The target is an AraC family transcriptional regulator from Sphingobacterium, possibly a single domain of it.

Target sequence: MAEKLNLLYEEAKVYVRAHYDEKDLNHLGIAKALGCSSRQLSRAFEGKPETLHAWVIKIRLLVGHNLLANEPALSIREVARRLHFYDDKHFRRAYKKHFGRLPRQS

The binder is a nanobody, starting from: QVQLVETGGGLVQPGGSLRLSCAASGFTFEDYYIGWARQVPGKGLEWVSYILPEGVGLYQDSVKGRFTISRDNAKSTVYLQMNSLKPEDTAVYYCATYNPEIGGVGGFSSWGQGTQVTVSS

The site is mostly helical. It combines the target's hydrophobic I59, L62, V63 and L67 with polar N66 and N70, and includes R17, Y20, E71 and R101. Numbering is sequential along each chain, with no antibody scheme.

All structures here are modeled, and each binding outcome is predicted from them, not measured. Each step mutates the parent, the best design so far.

## Step 1: L58V

Q: Does the L58V variant bind more tightly or more loosely than the parent?

A: Far more loosely, by prediction. In CDR2, L58 rests against the target's V63 and N66. The shorter valine may fit poorly among its present neighbors, but the variant cannot be reliably placed on the target.

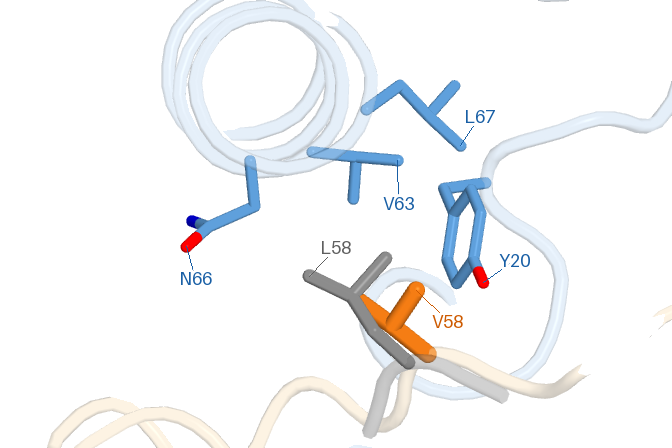
L58V, with the old side chain gray, the new one orange, and target Y20, V63, N66 and L67 blue. Here and below, any dashes link polar atoms that lie close in one sampled model; the description keeps to bonds found in a majority of the models.

## Step 2: L58M

Q: Does L58M help or hurt?

A: It helps predicted binding and is carried forward. Methionine keeps the contacts with target V63 and N66 and adds L67, although binder V56 loses touch with V63. A longer, flexible chain probably reaches more of this hydrophobic patch.

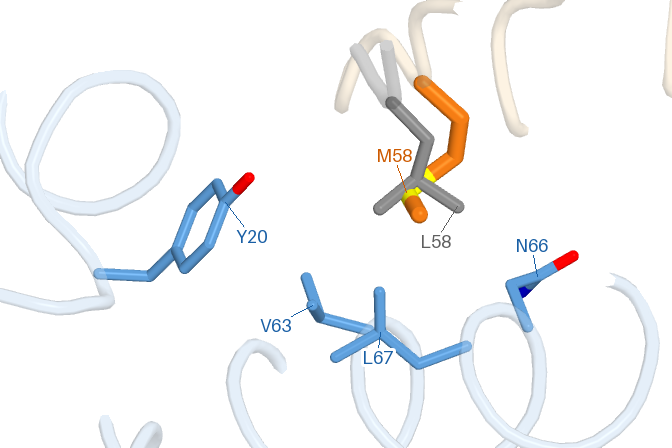
L58M beside target Y20, V63, N66 and L67.

## Step 3: L52H, Y98R, G104P

Q: What is the binding outcome of L52H, Y98R and G104P?

A: A large predicted reduction. In the parent, L52 lies against target L62, while Y98 and the G104 backbone hydrogen-bond to target N70. Histidine adds polarity, arginine adds charge and proline restricts the backbone. With no dependable model of the complex, any could be responsible.

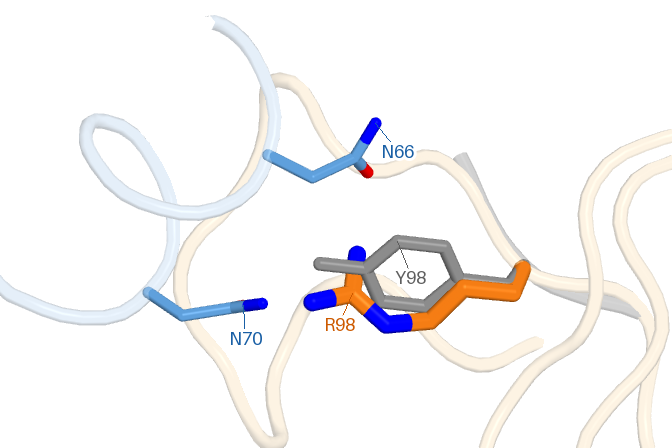
Y98R, overlaid on the parent's pose, near target N66 and N70.

## Step 4: G57I

Q: Does the G57I variant lose affinity?

A: Yes, much of its predicted affinity is lost, and its placement is uncertain. G57 only grazes target Y20, so contacts explain little. CDR2 may need glycine's small size or backbone freedom here.

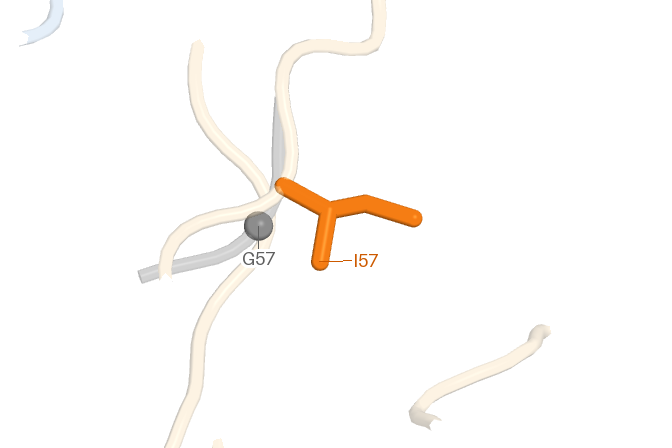
G57I, with no target residue close enough to draw.

## Step 5: Y50W, Y98W, G103K

Q: With Y50W, Y98W and G103K, would binding get stronger?

A: No, it is expected to weaken greatly, and no convincing arrangement emerges. The parent's Y50 hydrogen-bonds to target N66 and N70, Y98 bonds to N70, and G103 brushes A69 and N70. Tryptophans lack the tyrosine hydroxyls, and all three replacements add bulk that may crowd this polar patch.

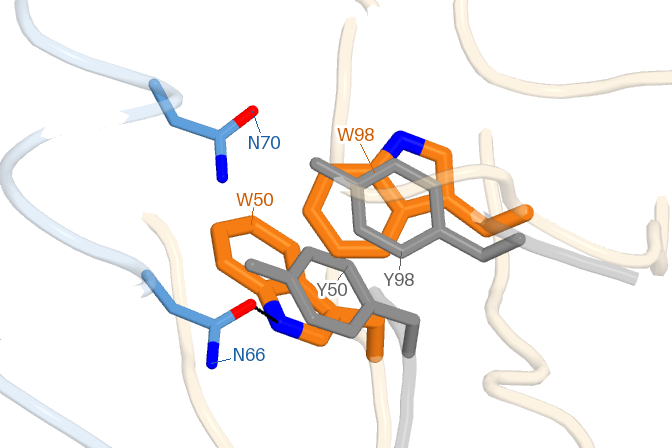
Y50W and Y98W beside target N66 and N70.

## Step 6: L52F, G55L, Y98S

Q: Do L52F, G55L and Y98S make binding tighter or looser?

A: Much looser in the model, with no reliable bound position. Serine is probably too short to replace Y98's bond to target N70, and phenylalanine may fit target L62 less well. G55 has only glancing contact with target R17. The three effects are not separated here.

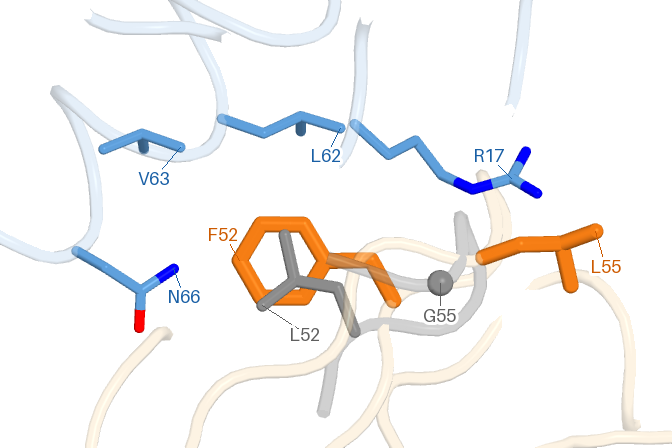
L52F and G55L near target R17, L62, V63 and N66.

## Step 7: Y50M, M58V, S109Y

Q: Do Y50M, M58V and S109Y help or hurt?

A: They help predicted binding greatly, and all three enter the parent. M50 still leans on target N66 but gives up tyrosine's hydrogen bonds. V58 covers target V63, N66 and L67, as methionine does. Position 109 makes no lasting target contact before or after.

Elsewhere, framework W47 now meets target L67 and E71 and hydrogen-bonds to E71. Hydrogen bonds from binder E101 to target H65 and from the G104 backbone to target N70 disappear. Removing the Y50 ring may let the binder settle differently, which could explain why valine suits this design but not that of step 1. No single mutation can be credited.

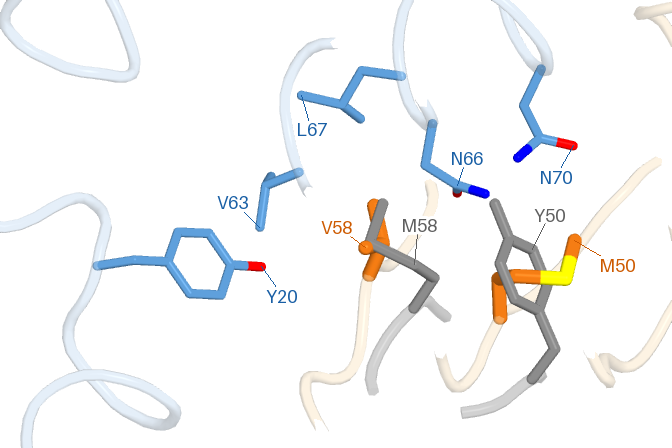
M58V and Y50M with target Y20, V63, N66, L67 and N70.

## Step 8: G103M

Q: What does G103M do to binding?

A: It sharply reduces predicted binding. Where glycine skims target A69, methionine presses against A69 and P72, and binder E54 gains a backbone hydrogen bond to target R17. However, Y98 loses its bond and packing with A69, and P100 leaves target H65. The added bulk seems to displace more valuable CDR3 contacts.

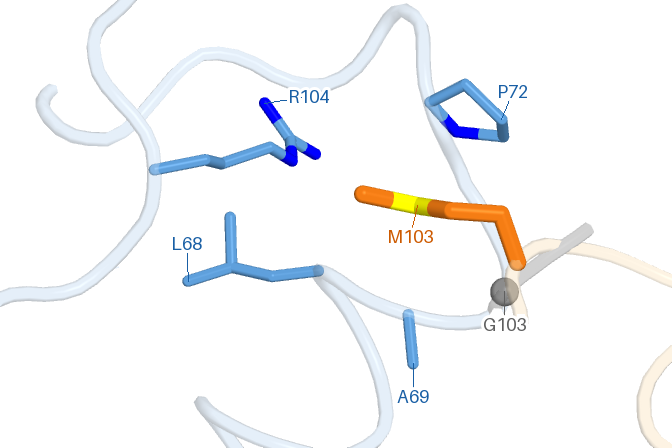
G103M near target L68, A69, P72 and R104.

## Step 9: L52I, G55P, Y98D

Q: Does the variant with L52I, G55P and Y98D lose affinity?

A: Yes, computed affinity falls steeply, leaving no trustworthy complex. The parent's Y98 lies against target A69 and N70 and hydrogen-bonds to both, a role that short, charged aspartate is unlikely to fill. Isoleucine may also disturb packing on target L62 and N66, and proline may distort CDR2 near target R17.

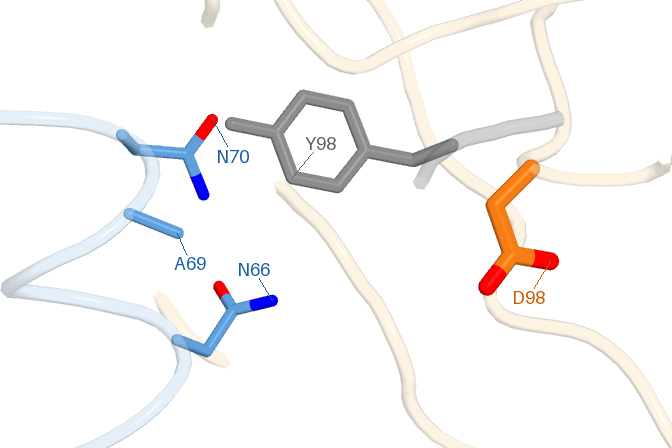
Y98D, overlaid on the parent's pose, near target N66, A69 and N70.

## Step 10: M50E

Q: If the binder carried M50E, would binding get stronger?

A: No, it is predicted to weaken severely, and the binder finds no clear position. M50 sits against target N66. Glutamate has similar length, so the likely cost is burying a charge without a partner.

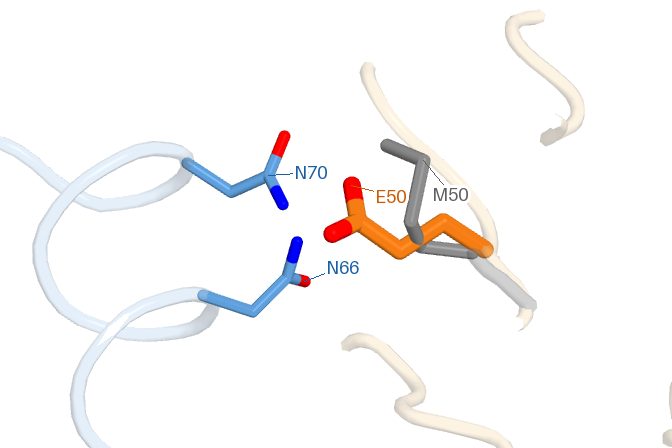
M50E, overlaid on the parent's pose, near target N66 and N70.

## Step 11: Y33L, L52M, Y59N

Q: Is binding tighter or looser with Y33L, L52M and Y59N?

A: Far looser, as modeled. M52 adds target V63 to leucine's contacts with L62 and N66. Position 33 loses its faint contact with target H65, and position 59 those with Y20 and L67. Binder W47 also leaves target L67, and Y98 leaves A69, so the replaced tyrosines may support the interface indirectly, though L52M could share the blame.

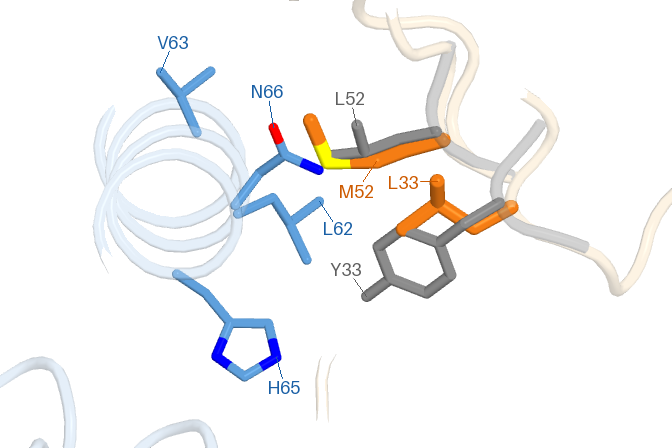
L52M and Y33L with target L62, V63, H65 and N66.

## Step 12: G104S

Q: Does G104S help or hurt?

A: It hurts predicted binding badly. Serine keeps glycine's backbone-to-backbone hydrogen bond with target A69, yet Y98 loses its hold on A69 and W47 slips off target L67. Even a small side chain appears to shift CDR3.

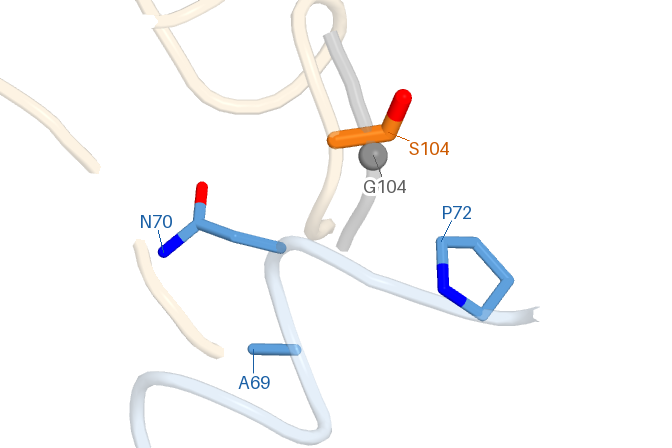
G104S beside target A69, N70 and P72.

## Step 13: G104N

Q: What is the binding outcome of G104N?

A: A large computed reduction. The backbone bond to target A69 again survives, but Y98's bond to A69 is lost, as are W47's contact with target L67 and L52's with N66. Both replacements suggest that glycine permits a loop shape on which other contacts depend.

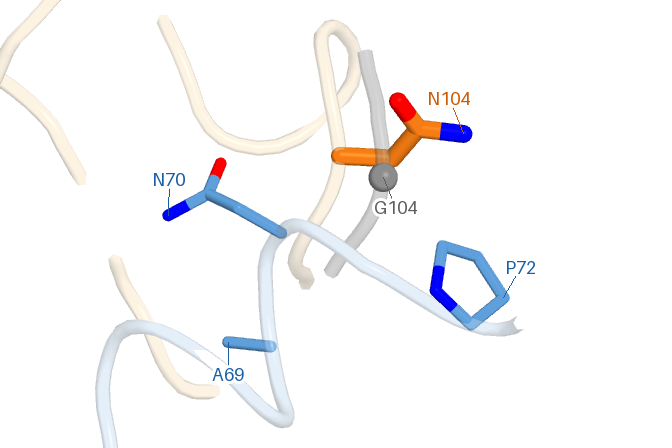
G104N beside target A69, N70 and P72.

## Step 14: Y33F, L52G, V56Y

Q: Do Y33F, L52G and V56Y cost affinity?

A: Yes, the predicted loss is large, and the bound arrangement is unresolved. Glycine removes the side chain covering target L62 and N66. Tyrosine may be too big for V56's place against target R17, Y20 and V63. Y33F removes a hydroxyl from a residue only lightly touching target H65 and N66.

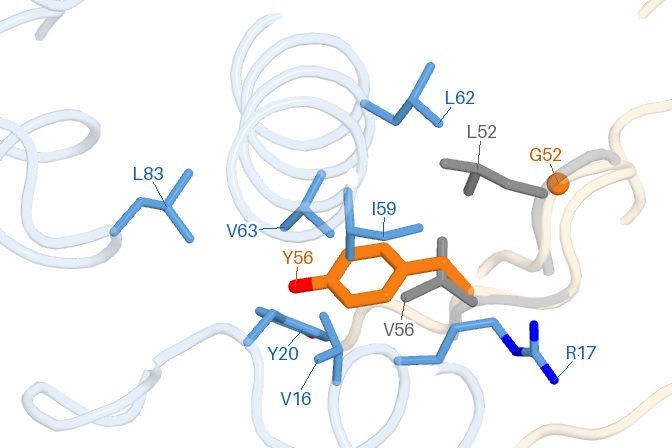
V56Y and L52G, overlaid on the parent's pose, with target residues including R17, Y20, L62 and V63.

## Step 15: V58L

Q: Would V58L strengthen binding?

A: No, modeled binding becomes far weaker, with no credible placement. V58 fits against target V63, N66 and L67. Leucine beats valine in step 1, so the preferred shape evidently depends on the rest of the binder, perhaps on position 50.

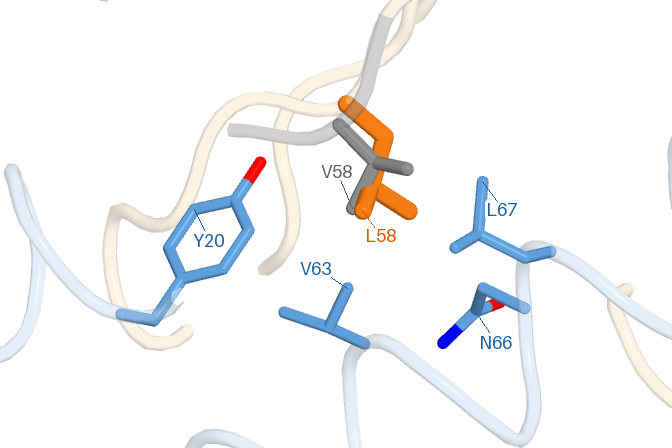
V58L beside target Y20, V63, N66 and L67.

## Step 16: Y33K, L52F, G57S

Q: With Y33K, L52F and G57S, is binding tighter or looser?

A: Much looser, by prediction, and the new contacts cannot be assigned. Lysine brings charge near target H65 and N66, phenylalanine adds bulk at L62, and serine may disturb G57's backbone hydrogen bond to target Y20. Any of these could contribute.

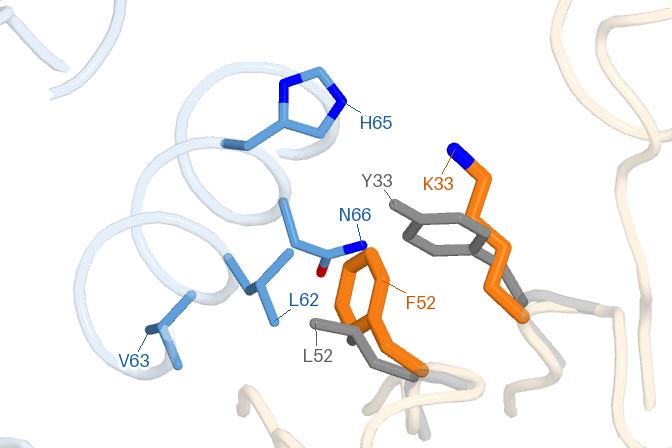
L52F and Y33K, overlaid on the parent's pose, near target L62, V63, H65 and N66.

## Step 17: G55L

Q: Does G55L help or hurt?

A: Neither: predicted binding is about the same, and the parent stays. Leucine rests on target R17, which glycine scarcely reaches, but the added contact brings no clear benefit.

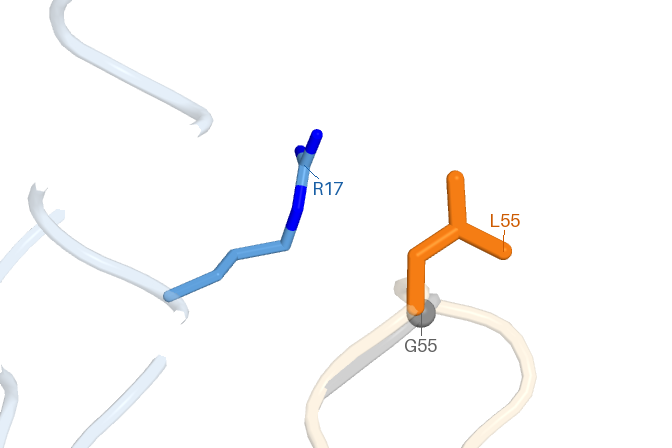
G55L beside target R17.

## What the target wants

The best design comes from step 7 and differs from the start by Y50M, L58V and S109Y. It is predicted to bind far better, with moderate confidence in its modeled interface.

Final sequence: QVQLVETGGGLVQPGGSLRLSCAASGFTFEDYYIGWARQVPGKGLEWVSMILPEGVGVYQDSVKGRFTISRDNAKSTVYLQMNSLKPEDTAVYYCATYNPEIGGVGGFYSWGQGTQVTVSS

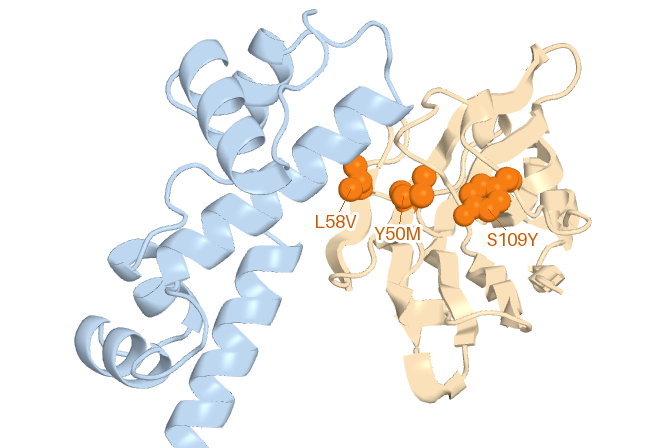
The final complex, with the target pale blue, the binder pale orange and side chains that differ from the start as orange spheres.

The predictions favor a hydrophobic face of moderately sized side chains, M50, L52, V56 and V58, over the target's L62, V63, N66 and L67, with framework W47 reaching L67 and E71. Position 58 is best chosen together with its neighbors.

In CDR3, they favor tyrosine at 98, for packing and hydrogen bonding with target A69 and N70, and glycine at 104, whose backbone bonds to A69. Salt bridges complete the interface, joining binder D61, K64 and E101 to target R82, D21 and R101, respectively.

They disfavor a negative charge at 50 and the side chains tried at G57, G103 and G104, whereas G55 tolerates leucine. Every variant replacing L52 or Y98 fares far worse, though always alongside other mutations. New contacts are not expected to pay when they cost Y98 its hold on target A69.